Researcher: The target is a HIT family protein, and the site spans helices, a strand and adjoining loops. The binder is a nanobody, numbered sequentially along its chain.

Target: MGQLPRGPGHLNIVPKRHVESYIDLTTHENTELHTLSIQASRVLADRFHPDGYTIGINEGRAAGRTIDHLHLHLIPRHQGDVPDPRGGIRHVLPGPSPDKWLS

Starting binder: QVQLVESGGGLVQAGDSLRLSCAASGLNIELDTQGWFRQAPGREREFVASIAGKFVFDYGTDSVKGRFAISRDNAKNTMYLQMNSLKPEDTAVYYCAAADSSSGSFKFQYWGQGTQVTVSS

Structure prediction before any mutation:
């Protein structure tokens, strides 16, 4: 595993079969992954009491994948864990910040 | 009645590997989710990894950094935890746990008695 975790309670959900891309999951695997991510989120809620979640997949090297095996990241979020969480996943690419937009 | 029995614990040196086993036996109950937890002295029990269906769940925290791997041999009805590059902070009682097909929420209903892992520096 070459993945670096993000904060307490960060879970990886990983297929047992070697699969690099989520588009190569079978229909059954896709349905199961969705169900399991929901169930895992409920477990994290009981354990860590997060205020929200960031959920995602780094698909391909351009998106930051370092291991060629599918990882779904489930990251519990807490109020104040970053200074300005607005935009969320969109900030993986550079763009105008809300503060710069207003200045 | 479902019984879970852990084995494979012991005293090892930092850097060593251990494989824990969890043998399941009991009445006709289908186990949907199985997992490993650990509890160090004076600390709360913490999740280590689990396996459900075709997927594995583990913490993405720096503490394990890909050193631990869960697997299952369905023919032997046995789950394993491979622990590599062990560190003194991995010292804990390791528990296996299981949830039957009716749980639906990773509510682990069955627990083993635990196996001690001690890692000396």
């Amino acid at each position: 595993m070459g993945q670096l975790p993000r904060g307490p309670g960060h879970l990886n959900i990983v297929p047992k079969r070697h699969v690099e891309s989520y588009i190569d999951l079978t229909t059954h695997e896709n349905t199961e992954l969705h169900t399991l991510s929901i169930q895992a989120s409920r477990v994290l809620a009981d354990r860590f009491h997060p205020d929200g979640y960031t959920i995602g997949i780094n698909e391909g090297r351009a998106a930051g994948r370092t291991i060629d095996h599918l990882h779904l990241h489930l990251i519990p979020r807490h109020q104040g864990d970053v200074p300005d969480p607005r935009g969320g996943i969109r900030h993986v690419l550079p763009g105008p910040s809300p503060d710069k937009w207003l200045s | 009645q479902v019984q879970l029995v852990e084995s494979g614990g012991g005293l090892v040196q930092a850097g060593d590997s251990l494989r824990l086993s969890c043998a399941a036996s009991g009445l006709n109950i289908e186990l949907d989710t199985q997992g490993w937890f650990r509890q160090a002295p004076g600390r709360e029990r913490e999740f280590v990894a689990s396996i459900a269906g075709k997927f594995v769940f583990d913490y993405g925290t720096d503490s394990v950094k890909g050193r631990f791997a869960i697997s299952r041999d369905n023919a032997k009805n046995t789950m394993y935890l491979q622990m590599n590059s062990l560190k003194p902070e991995d010292t804990a009682v390791y528990y296996c746990a299981a949830a039957d097909s009716s749980s639906g929420s990773f509510k682990f209903q069955y627990w083993g008695q635990g196996t001690q892992v001690t890692v000396s520096s």

Modeller: All structures and outcomes here are computed rather than measured. Each round edits the best binder so far, called the reference.

Researcher: How do you rate tryptophan in place of Ile51, tyrosine in place of Ala52 and asparagine in place of Phe106?

Modeller: Very harmful, by prediction. The originals touch target Lys16, Leu36 and the helix around Ala40, respectively. The variant has no reliable placement, so contacts cannot explain why.

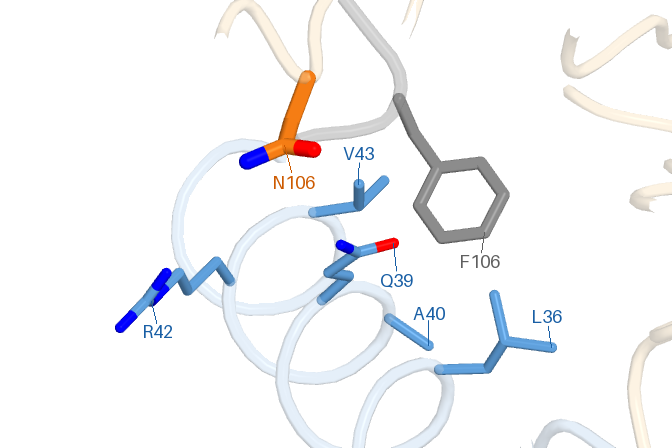
Asparagine in place of Phe106 near target Gln39, Ala40 and Val43, with the old side chain gray, the new orange and the target blue. Dashes in these pictures mark polar contacts in a single prediction; a bond that most other predictions lack is treated as absent in the text.

Researcher: Which binds more strongly, alanine in place of Phe57 or the reference?

Modeller: The variant is predicted stronger and becomes the reference. Alanine keeps target Ile13 and Leu36 but loses Ala40. The binder shifts, its Phe55 trading target Leu36 for Leu25 and its Phe47 gaining target Val43. Perhaps the ring obstructs a better fit.

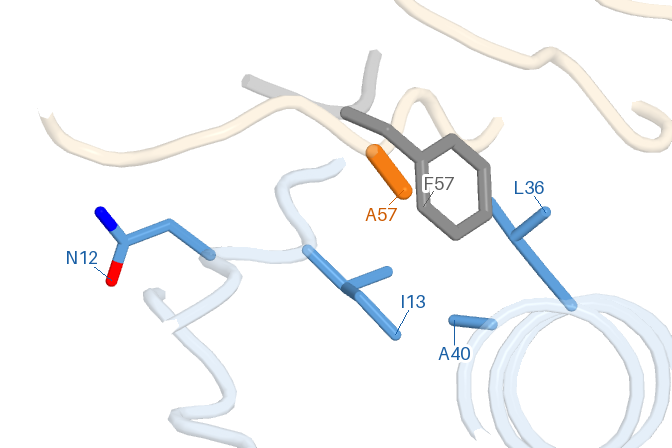
Alanine in place of Phe57 near target Ile13, Leu36 and Ala40.

Researcher: What happens with serine in place of Asp32, tyrosine in place of Gly53 and valine in place of Tyr59?

Modeller: Predicted binding falls sharply. Binder position 32 has no steady contact either way, and Tyr53 gains target Lys16 and His28. Valine loses Tyr59's packing against target Gly9, Leu11 and Phe48, a plausible cost of shortening it.

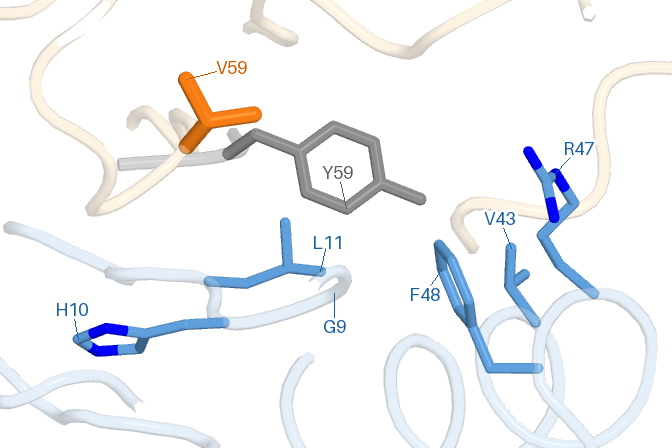
Valine in place of Tyr59 near target Gly9, Leu11 and Phe48.

Researcher: Rate glutamate in place of Ile51, tyrosine in place of Gly53 and isoleucine in place of Phe106.

Modeller: Harmful, the prediction suggests. Glu51 forms a salt bridge with target Lys16, but binder residue 106 trades target Ile38 and Arg42 for Gln39, and Ala57 loses target Ile13. Lost hydrophobic packing may outweigh the charge pair.

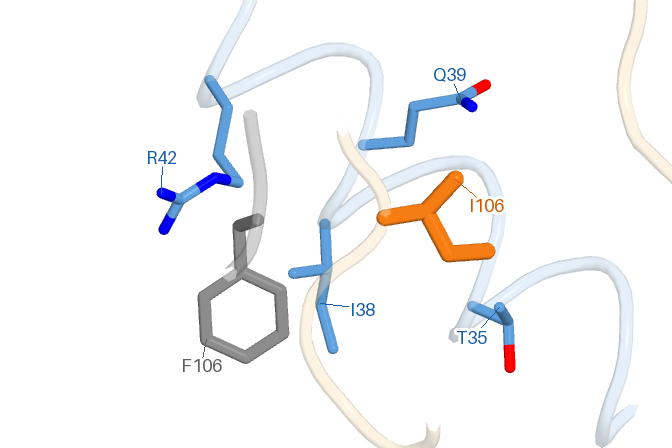
Isoleucine in place of Phe106 near target Ile38, Gln39 and Arg42.

Researcher: Rank asparagine in place of both Ala52 and Val56, plus glutamate in place of Phe106, against the reference.

Modeller: The reference is predicted far stronger. Its Ala52 touches target Leu36, Val56 pairs backbones with target Val14, and Phe106 meets target Ile38 and Arg42. Polar replacements may suit these spots poorly, but their placement is uncertain.

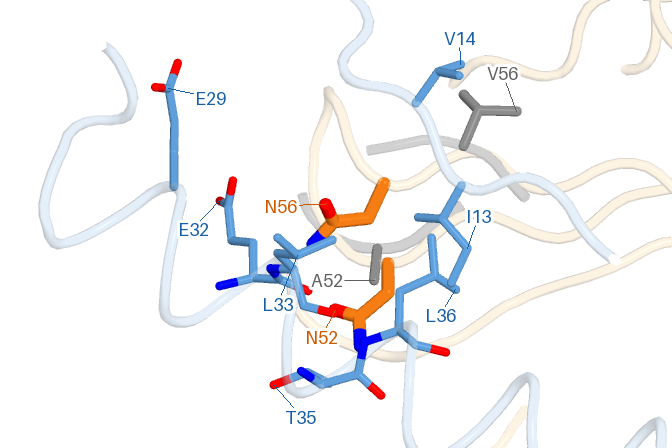
Asparagine in place of Val56 and Ala52 near target Val14 and Leu36.

Researcher: What happens with phenylalanine in place of Ser50, valine in place of Phe55 and glutamate in place of Lys107?

Modeller: Computed binding decreases. Phe50 settles against target Leu36, Ala40 and Val43, while Glu107 holds no lasting contact. Valine loses Phe55's reach to target Ile13, Val14, Pro15, Leu25 and Glu29, probably underfilling that pocket.

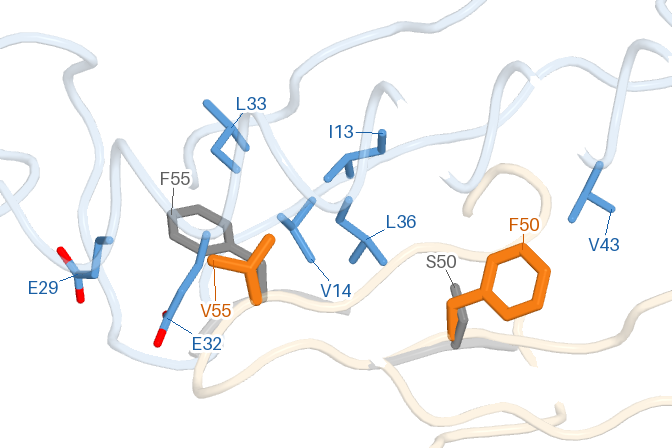
Valine in place of Phe55 and phenylalanine in place of Ser50 near target Ile13, Leu33 and Leu36.

Researcher: Rate glycine in place of Phe55.

Modeller: Very harmful, as modelled. No dependable bound structure emerges. Glycine has no side chain to replace the ring between the target's strand and helix, so this lone edit suggests Phe55 is an anchor.

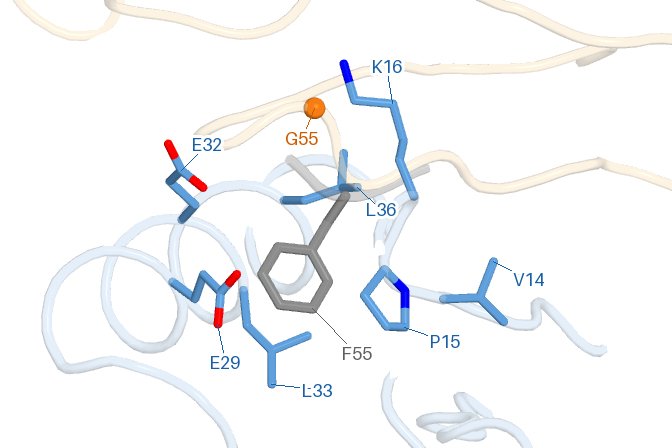
Glycine in place of Phe55 near target Val14, Pro15 and Leu33.

Researcher: Rank isoleucine in place of Phe55, asparagine in place of Phe106 and aspartate in place of Lys107.

Modeller: The reference is expected to bind far more strongly. Two contacting rings go, along with a lysine that only grazes the target. The variant's contacts are unresolved, and no single edit can be blamed.

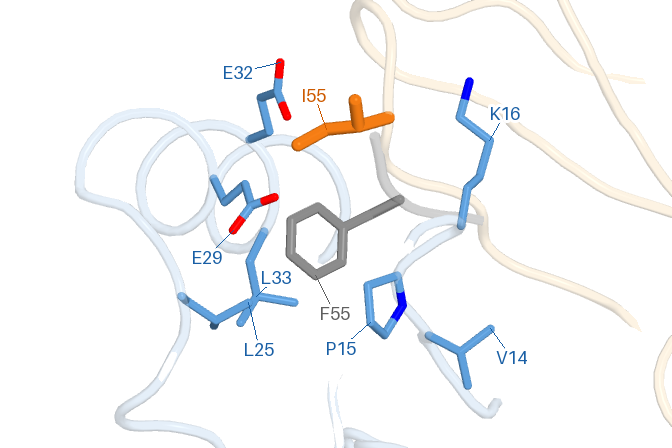
Isoleucine in place of Phe55 near target Pro15, Leu25 and Leu33.

Researcher: What happens with glycine in place of Ala52, serine in place of Gly53 and methionine in place of Ala57?

Modeller: Predicted binding increases, and all three carry forward. The backbones of Gly52 and Ser53 hydrogen-bond to target Lys16, the latter also to target Glu32. Met57 keeps target Ile13 and trades Leu36 for Leu11, Gln39 and Ala40. A flexible hydrophobic chain may fit better than the original ring, though the edits share the credit.

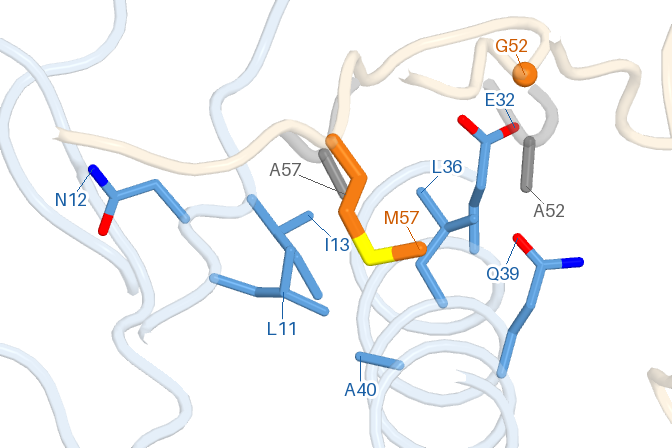
Methionine in place of Ala57 and glycine in place of Ala52 near target Leu11, Ile13 and Ala40.

Researcher: Rate aspartate in place of Glu30, glycine in place of Phe55 and leucine in place of Phe106.

Modeller: Very harmful, by prediction. In the reference, Glu30 hydrogen-bonds with target His28 and Phe106 rests on target Thr35 and Ile38. The variant cannot be placed reliably; losing Phe55 may be enough.

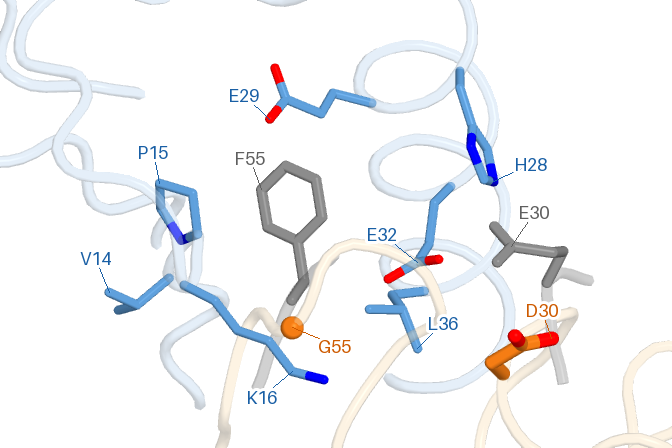
Glycine in place of Phe55 and aspartate in place of Glu30 near target Pro15 and His28.

Researcher: Rank aspartate in place of Glu30, alanine in place of Lys54 and glycine in place of Phe55.

Modeller: The reference is computed to be far stronger. Besides the ring, this removes a lysine chain lying along target His28, Glu29 and Glu32. With no trustworthy structure, that added cost is unclear.

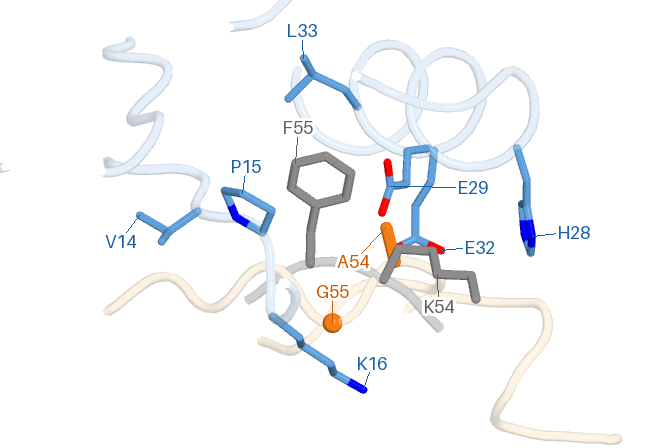
Glycine in place of Phe55 and alanine in place of Lys54 near target His28, Glu29 and Glu32.

Researcher: What happens with tryptophan in place of Phe55?

Modeller: Modelled binding drops steeply. Tryptophan keeps the same neighbours and adds a hydrogen bond to target Glu29's backbone, but binder Ser50 and Met57 lose target Gln39. The contacts hardly explain so large a drop; the bigger ring may strain the fit.

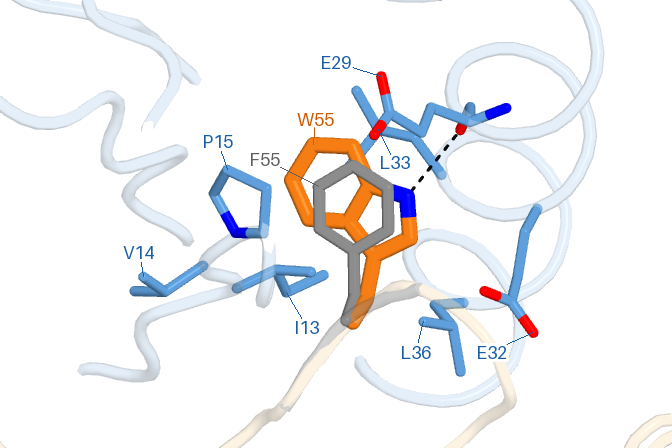
Tryptophan in place of Phe55 near target Ile13, Glu29 and Leu33.

Researcher: Rate histidine in place of Phe106.

Modeller: Neutral, the prediction suggests, so the reference stays. Histidine keeps target Ile38 and loses Thr35; a smaller, more polar ring seems tolerated here.

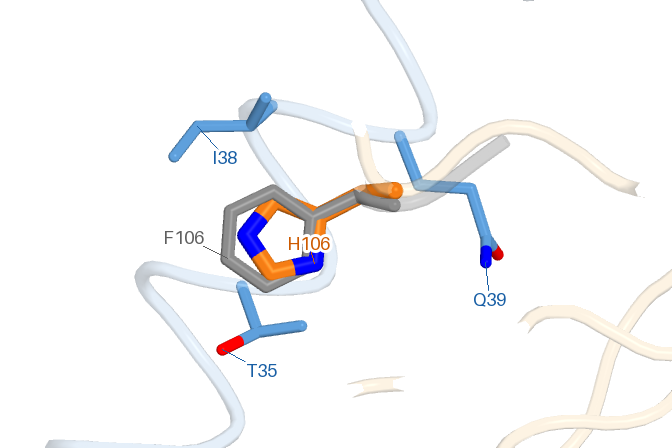
Histidine in place of Phe106 near target Thr35 and Ile38.

Researcher: Rank glycine in place of Phe55, alanine in place of Asp58 and aspartate in place of Ser105.

Modeller: The reference is predicted far stronger. Its Asp58 and Ser105 make backbone hydrogen bonds with target Asn12 and Arg42, respectively. The variant's arrangement is uncertain, with the emptied pocket again the main suspect.

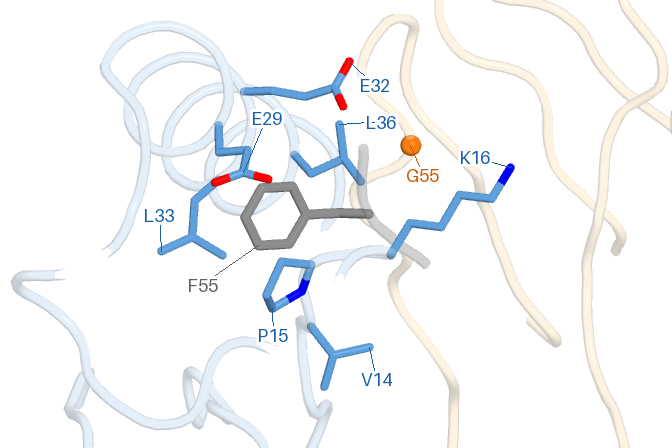
Glycine in place of Phe55 near target Val14, Leu33 and Leu36.

Researcher: What happens with arginine in place of Lys107?

Modeller: Expected binding stays put, as does the reference. Lysine only brushes target Arg42. Arginine forms a salt bridge with target Asp46 but presses against the positive Arg42, so attraction and repulsion may cancel.

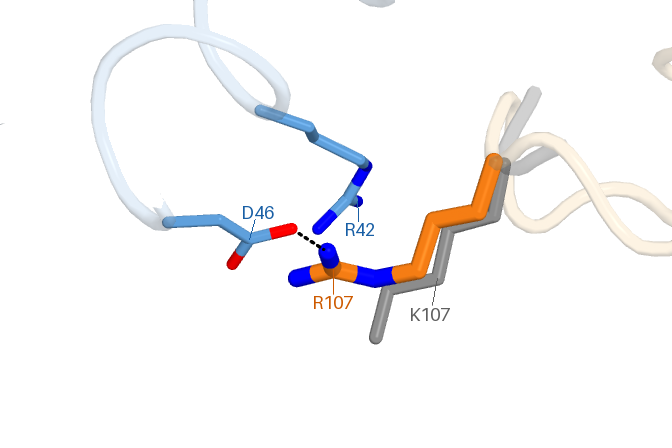
Arginine in place of Lys107 near target Arg42 and Asp46.

Researcher: Rate valine in place of Asp58.

Modeller: Neutral, as modelled, and it is not kept. The hydrogen bond with target Asn12 survives, presumably because it joins the backbones and needs neither side chain.

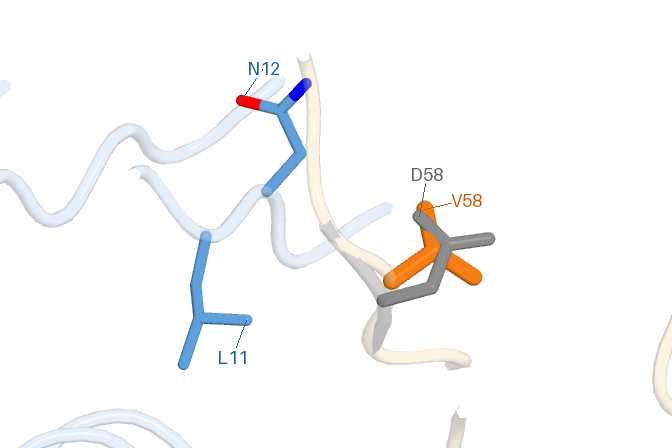
Valine in place of Asp58 near target Leu11 and Asn12.

Researcher: Rank leucine in place of Phe108.

Modeller: The reference is predicted to bind much more strongly. Phenylalanine lies against target Gln39 and Val43, whereas leucine merely skims Gln39. It stays hydrophobic but apparently lacks the ring's reach.

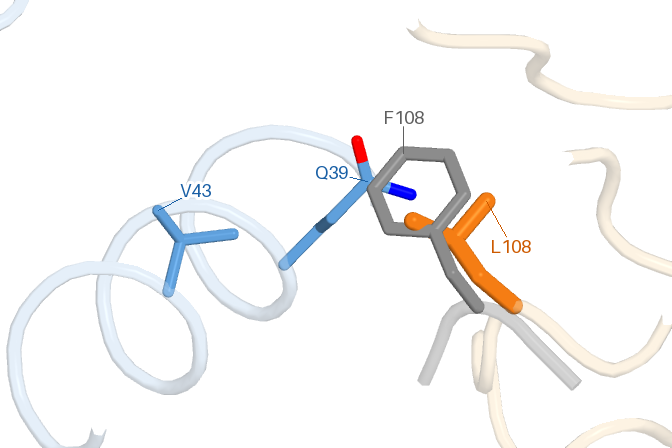
Leucine in place of Phe108 near target Gln39 and Val43.

Researcher: What happens with glutamate in place of Gly52, tyrosine in place of Phe55 and glutamine in place of Met57?

Modeller: Computed binding decreases greatly, with no credible bound arrangement. The edits add charge beside target Lys16 and polarity where Phe55 and Met57 meet target Ile13. Burying polar groups may be costly, but their effects cannot be separated.

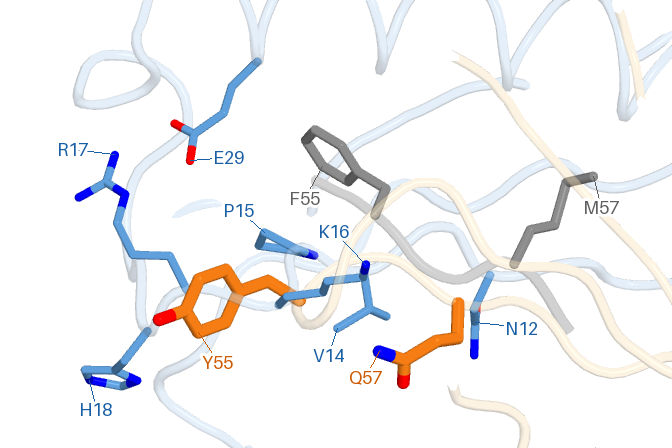
Tyrosine in place of Phe55 and glutamine in place of Met57 near target Asn12, Val14 and Pro15.

Researcher: Which design is best overall?

Modeller: The one with glycine in place of Ala52, serine in place of Gly53 and methionine in place of Phe57, predicted to bind far better than the start: QVQLVESGGGLVQAGDSLRLSCAASGLNIELDTQGWFRQAPGREREFVASIGSKFVMDYGTDSVKGRFAISRDNAKNTMYLQMNSLKPEDTAVYYCAAADSSSGSFKFQYWGQGTQVTVSS

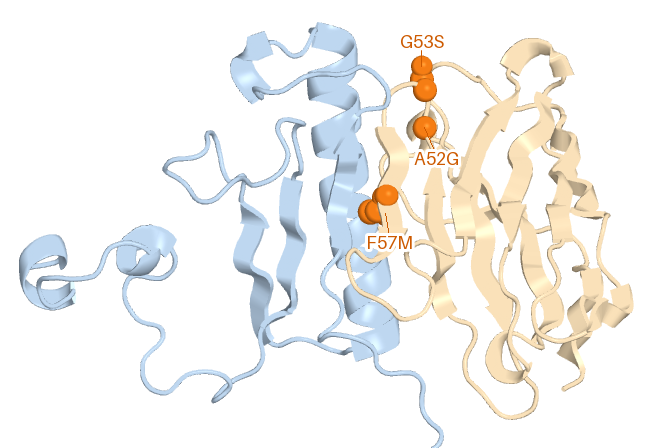
The final complex, with the target pale blue, the binder pale orange and side chains that differ from the start as orange spheres.

Researcher: What does this target want from a binder?

Modeller: The predictions favor backbone pairing from binder residues 54, 56, 58 and 60 to target Lys16, Val14, Asn12 and His10, with phenylalanine at 55 filling the pocket between strand and helix. They favor the binder's Phe108 against target Gln39 and Val43, flexible Met57 together with small residues at 52 and 53, and, less certainly, Tyr59.

Binder positions 58, 106 and 107 tolerate valine, histidine and arginine, respectively, without gain. The predictions argue against shrinking or enlarging Phe55, shortening Phe108, or assuming that an extra salt bridge or hydrogen bond makes up for a poorer fit.